# Fitting a nanobody to 4-oxalocrotonate tautomerase

The starting design is a nanobody of 119 residues that sits against a mostly helical face of its target, 4-oxalocrotonate tautomerase from Pseudomonadota. All structures and binding outcomes here come from a prediction model, with nothing measured at the bench.

Target sequence: MPYLEIISPLLPAETKQRISRSVTEAVVAAFDVKAVTVTVFFQPLESSDYAHAGKLGYEDGRPVRVLIKVHAYRRDVDARRRAAAHITAGFNDACAPMVTDTAVYFFDRDLDEVAHDGMLASDHRVA

Starting nanobody: QVQLVESGGGLVQAGGTLKLSCAASGSTFSELGLAWYRQAPGKQRELVASILSFGSTYYADSVKGRFTISKDNAENTLYLRMNSLKPEDTAVYYCKARDFGSTSRDSYWGQGTQVTVSS

Co-folded model of the target and the binder:
């Protein structure tokens, strides 16, 4: 159910494996969900897909800006604070020695905004 | 499958220090996400501090600056060092673990250890 979109430069497969494990643990711990419900999508950018301060392309010697989008059912501020701290730590640790400016954006979803196999989450009967 | 045993609780005067331990067995300790929770009489169990498998830590605002969570992978032990204890820290303290390597497990709890802070 929680989905993470990671918008970054292309990363080595072993780095993505470490990121996947650490950000999943972060979301499970902060949002109290099962690991099997967490999905991570890597959306790699080429230099020509990235612009900062009006300048196209990555710059040597500068931190790379990374966006991590977290889609989940609404959580309180304390849970989001924990998630942001742990996700950022896990991502940056896996990417070392690459230096990143990591941003985490939370997208709160209502039950009628999520569908699995053609059925809205709001259409499930709650016991 | 994961067994957790807390120790180190007791009676202490306000301003004092205690160090709690949680011995873990039954899984690869370094892969566990770990936390301390506490429950005072008549209150809900609350998170005190956590340390994830990759070392990221988090503290509840009520204990930040006074408590330190740490772990020793060689001894398979989680710690909570509690300084500047206050009467409101009086609670049963529980160790919690999550094992992502197990397909059939959610989380595991210890039996708890009592901490009593006298004024």
């Amino acid at each position: 159910m929680p989905y993470l979109e990671i918008i970054s430069p292309l990363l080595p497969a072993e780095t993505k494996q470490r990121i996947s494990r650490s950000v999943t643990e972060a979301v499970v711990a902060a949002f109290d969900v099962k690991a099997v419900t967490v999905t991570v999508f890597f959306q790699p950018l080429e230099s020509s897909d990235y612009a900062h301060a009006g300048k196209l392309g990555y710059e040597d010697g500068r931190p790379v800006r990374v966006l991590i989008k977290v889609h989940a059912y609404r959580r309180d501020v304390d849970a989001r604070r924990r998630a942001a701290a742990h996700i950022t730590a896990g991502f940056n640790d896996a990417c070392a020695p690459m230096v990143t400016d990591t941003a985490v954006y939370f997208f709160d979803r209502d039950l009628d905004e999520v569908a699995h196999d053609g059925m809205l989450a709001s259409d499930h009967r709650v016991a | 499958q994961v067994q957790l045993v807390e120790s180190g609780g007791g009676l202490v005067q306000a301003g004092g220090t205690l160090k709690l331990s949680c011995a873990a067995s039954g899984s690869t300790f370094s892969e566990l996400g770990l936390a301390w929770y506490r429950q005072a009489p008549g209150k809900q169990r609350e998170l005190v501090a956590s340390i994830l498998s990759f070392g990221s830590t988090y503290y509840a605002d009520s204990v930040k600056g006074r408590f330190t969570i740490s772990k020793d992978n060689a001894e398979n032990t989680l710690y909570l060092r509690m300084n500047s204890l206050k009467p409101e820290d009086t609670a049963v303290y529980y160790c919690k673990a999550r094992d992502f390597g197990s397909t059939s497990r959610d989380s595991y709890w210890g039996q708890g250890t009592q901490v009593t802070v006298s004024s």

Numbering runs sequentially along each chain and follows no antibody scheme. Of the nanobody's three binding loops, CDR2 makes most of the contact. Its L52 rests on target E25, A26, A29 and H86, while F54 covers target S22, E25, A89 and G90. Binder S53 and S56 hydrogen-bond to target E25 and H86, respectively, and Y58 bonds to target D78 while lying along R81 and R82.

In CDR3, R98 leans on target V28 and forms a salt bridge with D32, and F100 meets target E25, V28 and A35. Framework residue L47 touches target R82.

Each design below is built from, and compared with, the best so far, called the parent.

## 1. G33A, F54S and D106E

With G33A, F54S and D106E, the design ranks far lower than the parent. No reliable binding position emerges, so only the old contacts offer clues. Binder G33 and D106 merely graze the target, whereas F54 lies across its helices. Trading that ring for a small polar serine is the likeliest cause, though it is not tested alone.

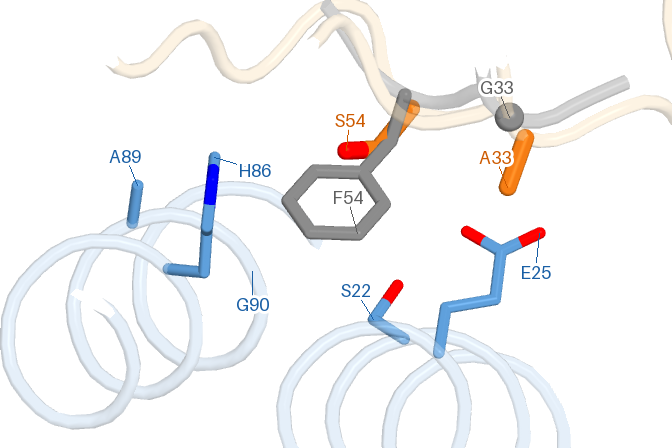
F54S and G33A near target S22, E25, A89 and G90, with old side chains gray, new ones orange and target residues blue. Dashes in these pictures mark polar contacts in a single prediction; some don't hold up in repeat predictions, and the text doesn't count them.

## 2. S53Y and F54R

Pairing S53Y with F54R is predicted to be severely damaging. The model cannot place this nanobody with confidence. Tyrosine may be too large for the spot where serine bonds to target E25, and arginine brings a charge to the nonpolar contact with target A89 and G90.

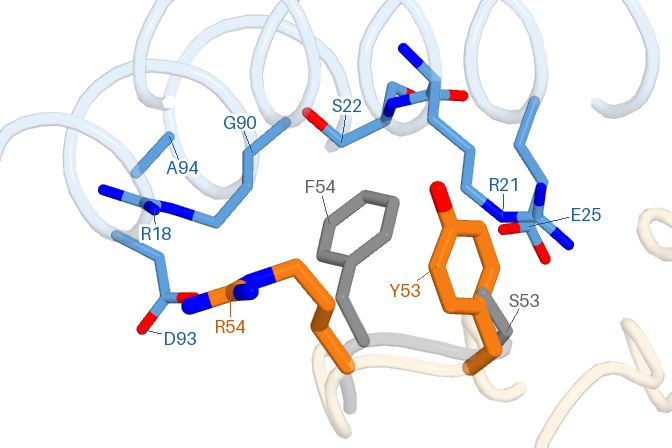
F54R and S53Y laid onto the parent's pose, beside target R21, S22, E25 and G90.

## 3. S53Y and D106W

Predicted binding is sharply reduced by S53Y with D106W. The pose is uncertain even with binder F54 intact. Since D106 only brushes target K34, suspicion falls on tyrosine disrupting the hydrogen bonds to target E25, although the bulky tryptophan could contribute.

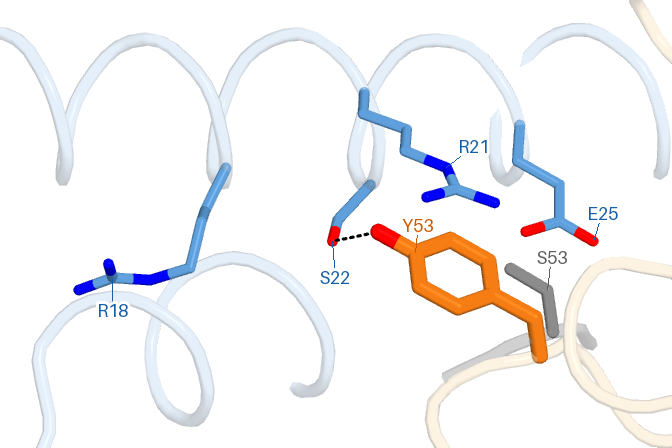
S53Y with target R18, R21, S22 and E25.

## 4. Y58L and D106R

The design carrying Y58L and D106R is far inferior by the score, and it finds no dependable pose. Leucine cannot reproduce the tyrosine's hydrogen bond to target D78 and offers no flat ring to R81 and R82. Meanwhile, the new arginine puts a positive charge near target K34, which may repel it.

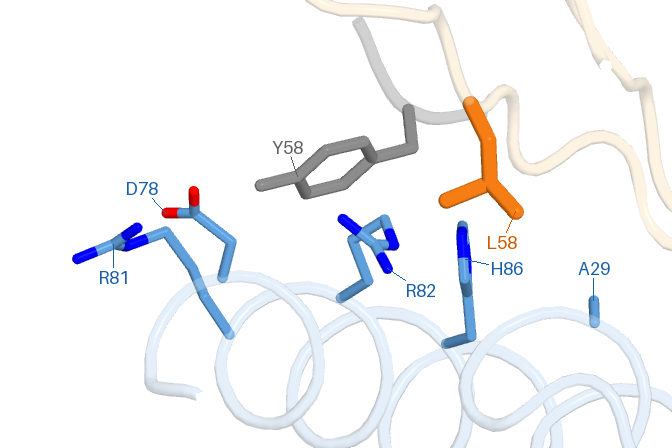
Y58L among target D78, R81, R82 and H86.

## 5. L52H and F54L

Together, L52H and F54L rank much worse than the parent. The new contacts cannot be read reliably, but both old side chains supply hydrophobic packing around target E25. Histidine makes one more polar and leucine makes the other smaller, and either could loosen the fit.

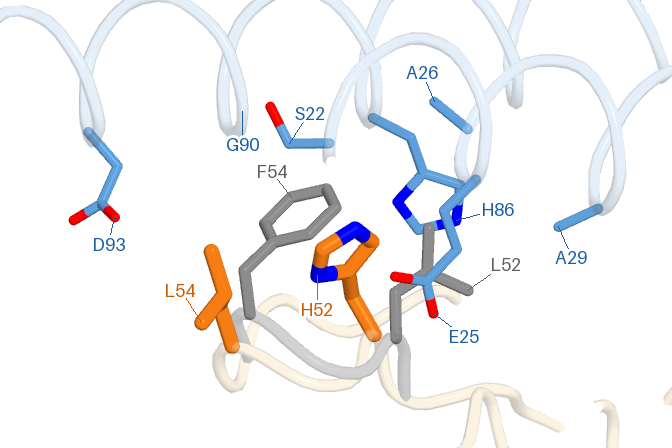
L52H and F54L superimposed on the parent's pose, with target S22, E25, A26, A29 and H86.

## 6. F54L and R98H

Combining F54L with R98H greatly reduces predicted binding, so the starting design remains the parent. Placement is again uncertain. Histidine is shorter than arginine and mostly neutral, making it a poor salt-bridge partner for target D32. Leucine, though hydrophobic, probably covers target A89 and G90 less well than a ring.

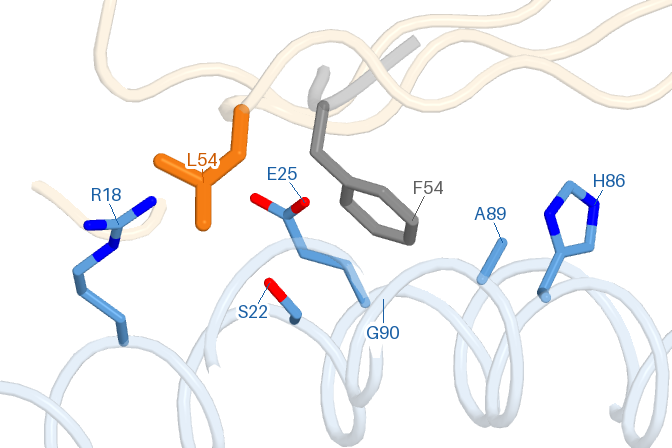
F54L beside target S22, E25, A89 and G90.

## 7. G33T and T103D

G33T and T103D give a design that ranks far higher. In CDR1, threonine turns a glancing contact with target E25 into a hydrogen bond. Binder position 103, previously without a steady partner, gains a backbone hydrogen bond with target K34, whose positive charge may also suit the aspartate.

Elsewhere, binder R98 gains a bond to the backbone of target V33, while L52 loses its packing against target A29. The added polar contacts plausibly explain the gain, but their shares cannot be separated. Both substitutions are carried forward.

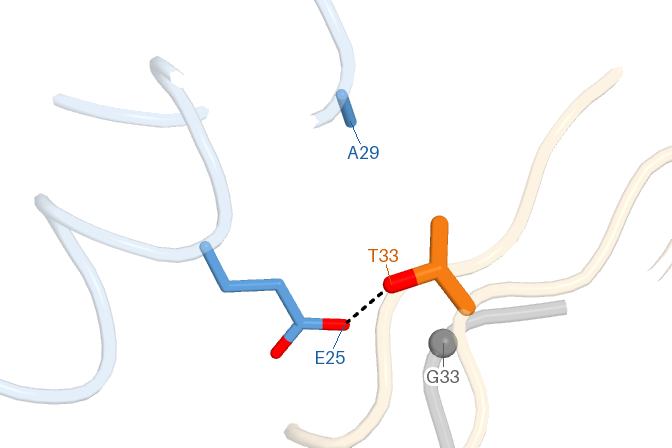
G33T next to target E25 and A29.

## 8. R98Y and D103N

R98Y with D103N is inferior to the new parent by the score. Tyrosine still rests on target V28 but gives up the salt bridge to D32 and the bond to V33. Asparagine loses the hold on target K34. Extra packing by binder L52 and F100 apparently fails to compensate for these losses along the target's loop.

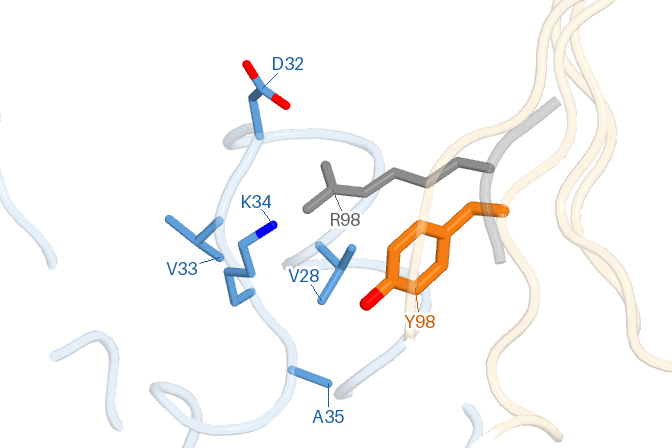
R98Y facing target V28, D32, V33 and K34.

## 9. F54W and F100S

Introducing F54W and F100S is predicted to be highly damaging. Tryptophan keeps contact with target S22, A89 and G90 but no longer packs against E25. Serine retains target E25 while losing R21 and V28. The parent's salt bridge from binder E31 to target R21 also disappears, as does the packing of S56 on target H86. Removing the CDR3 ring looks costly, though the larger CDR2 ring may share the blame.

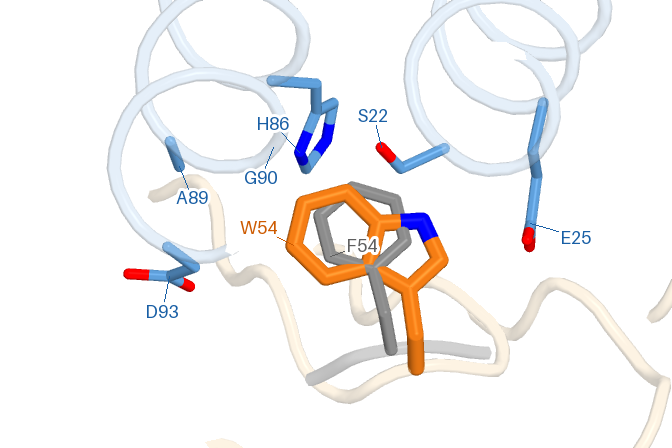
F54W against target S22, E25, A89 and G90.

## 10. L52I, F54V and D103P

The combination of L52I, F54V and D103P ranks far worse and yields no convincing complex. Isoleucine and valine are hydrophobic, but they branch close to the backbone and may fit the target's helices poorly. Proline could also bend CDR3 away from its backbone bond with target K34.

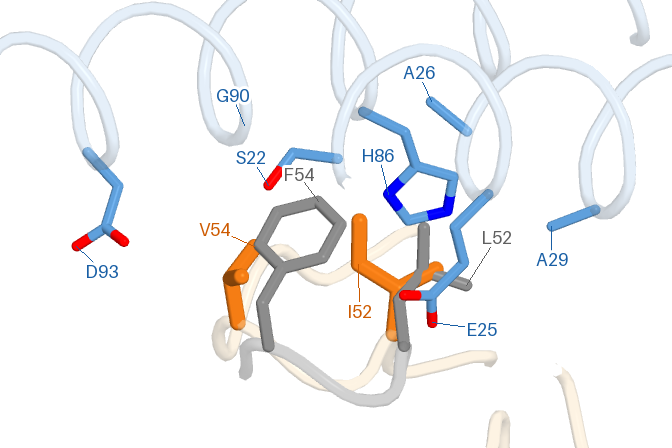
F54V and L52I near target S22, E25, A26, H86 and G90.

## 11. S50D, L52S and T57I

With S50D, L52S and T57I, predicted binding is reduced, and none is kept. Where serine only skims target H86, aspartate packs and hydrogen-bonds with it and forms a salt bridge to R82. Binder Y37 and Y58 also gain contacts with that patch.

However, L52S gives up the packing against target E25, A26 and H86, and binder E31 loses its bridge to target R21. Binder position 57 stays peripheral. The losses seem to outweigh the gains.

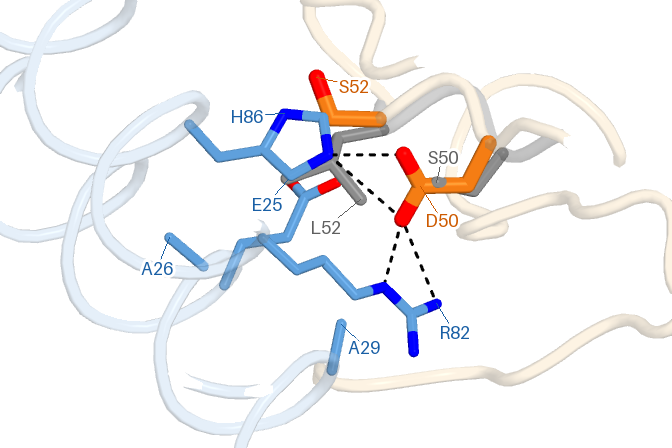
L52S and S50D with target E25, A26, R82 and H86.

## 12. S53T and F100W

S53T plus F100W is predicted to be advantageous. Threonine preserves serine's hydrogen bonds to target E25 and, with its extra methyl group, also packs against it. Tryptophan keeps the phenylalanine's contacts with target R21 and E25 and trades V28 for T24 and A35. Each adds bulk while conserving the old chemistry, which may explain the result. This design becomes the parent.

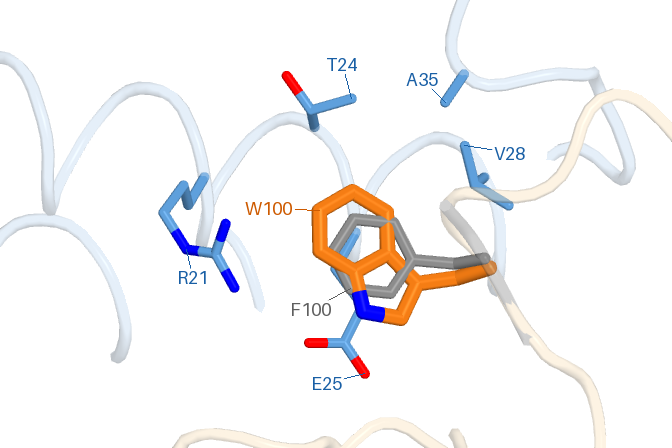
F100W beside target R21, T24, E25, V28 and A35.

## 13. S56W and Y58E

A design with S56W and Y58E ranks much lower, and its position on the target is unresolved. Tryptophan replaces a small hydrogen-bonding partner of target H86 and may crowd it. Glutamate complements the charge of target R81 and R82 but lacks the ring that lies along their side chains.

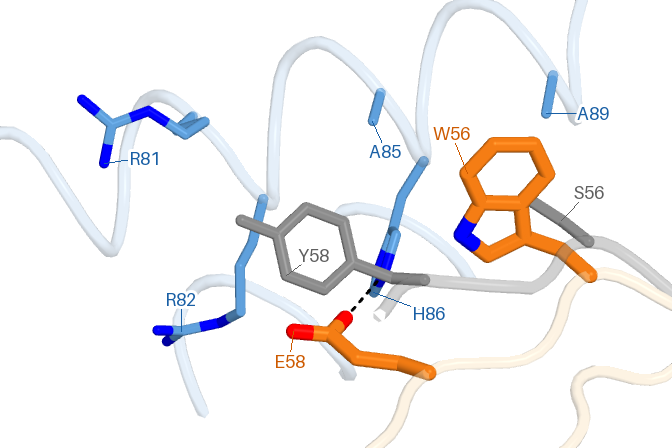
Y58E and S56W near target R81, R82, A85 and H86.

## 14. L52Y and Y58F

Predicted binding is greatly reduced when L52Y accompanies Y58F. No trustworthy pose results. Phenylalanine keeps the ring that meets target R81 and R82, so the likelier difficulty is fitting tyrosine into leucine's space among target E25, A26 and H86. A role for the lost hydroxyl cannot be excluded.

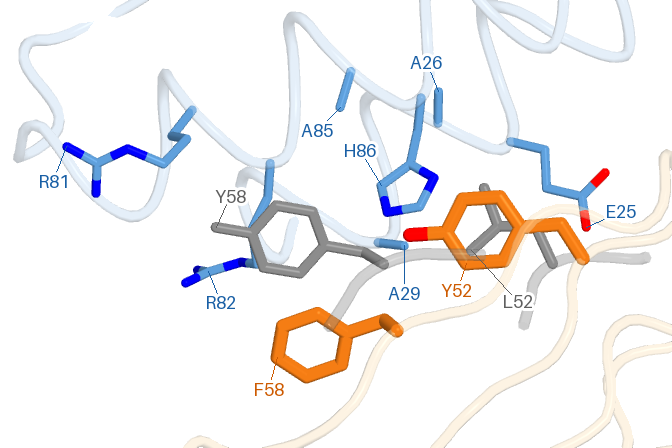
L52Y and Y58F among target E25, A26, R81, R82 and H86.

## 15. S50D, S104T and D106E

Adding S50D, S104T and D106E makes the design superior by the score. Aspartate again replaces a faint contact with a salt bridge to target R82, plus a hydrogen bond and packing with H86. Nearby, binder L47 settles against target R82, and Y58 against target H86.

Binder position 104 still only grazes target K34, and 106 has no steady partner before or after. S50D is therefore the probable contributor, this time with L52 intact, unlike in design 11. All three substitutions pass into the parent.

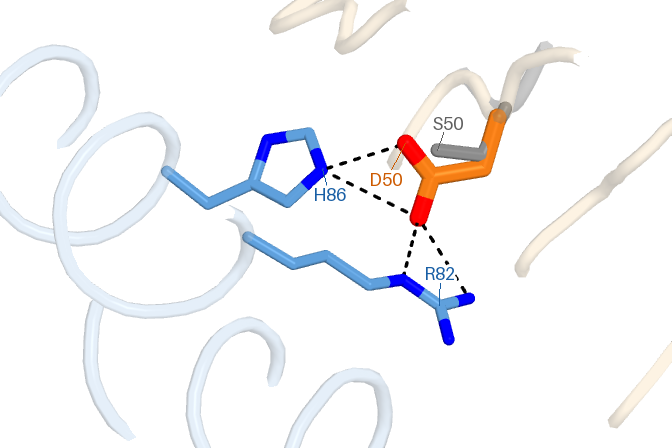
S50D facing target R82 and H86.

## 16. E31Y and L52Q

E31Y and L52Q together rank far worse. Tyrosine forfeits the salt bridge to target R21 and finds no stable replacement. Glutamine reaches the same target residues as leucine, but its polar amide may be costly to bury. Binder S56 and R98 also lose their packing on target H86 and V28, respectively.

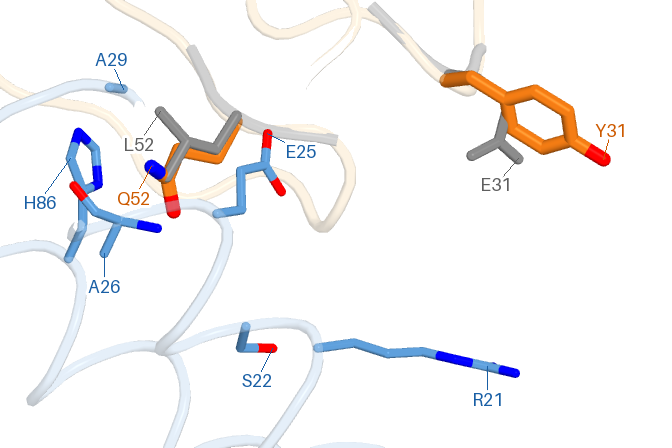
L52Q and E31Y with target R21, E25, A26 and H86.

## 17. D50H and F54I

The pair D50H and F54I is predicted to be strongly damaging, so the parent stands. Histidine rests on target A29, abandoning the aspartate's bonds to R82 and H86. Isoleucine scarcely reaches target S22, A89 and G90, which the ring covers, and binder S56 loses its packing on target H86. Both substitutions plausibly contribute.

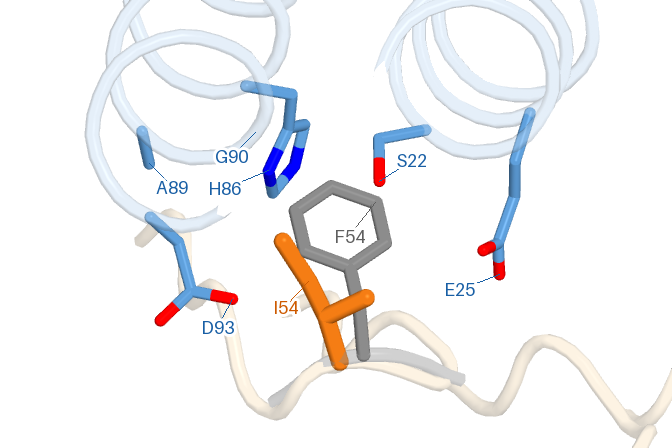
F54I near target S22, E25, A89 and G90.

## The final design and what the target wants

Design 15 is the best overall and ranks far higher than the start, with a confidently predicted interface. It carries G33T, S50D, S53T, F100W, T103D, S104T and D106E.

Final nanobody: QVQLVESGGGLVQAGGTLKLSCAASGSTFSELTLAWYRQAPGKQRELVADILTFGSTYYADSVKGRFTISKDNAENTLYLRMNSLKPEDTAVYYCKARDWGSDTRESYWGQGTQVTVSS

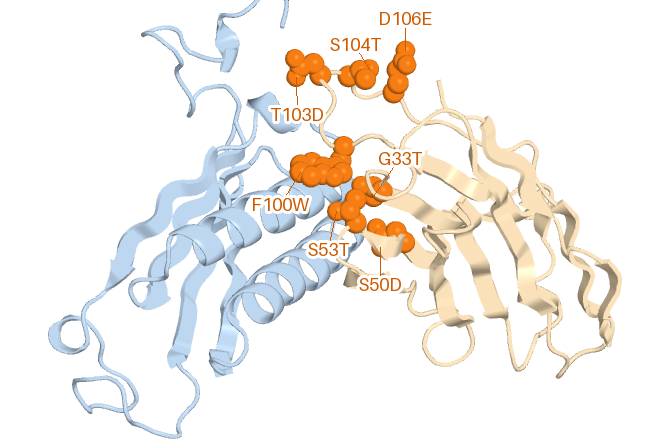
The whole final complex, with the target pale blue, the binder pale orange and side chains that differ from the start as orange spheres.

The predictions favor a binder with closely fitted hydrophobic side chains on the target's helices: leucine at 52, phenylalanine at 54, tyrosine at 58 and a large aromatic at 100. Between them they favor small hydroxyl groups, with threonines at 33 and 53 for target E25 and serine at 56 for target H86.

Around that core, they favor complementary charges. Binder E31 pairs with target R21, binder D50 with target R82, and binder R98 and R105 with target D32.

Because substitutions always come in groups, each preference is an inference. Still, the predictions argue against bulky rings at binder positions 53 and 56, against removing salt bridges, and against replacing L52 or F54, since every design that changes either ranks lower, even when the replacement is hydrophobic.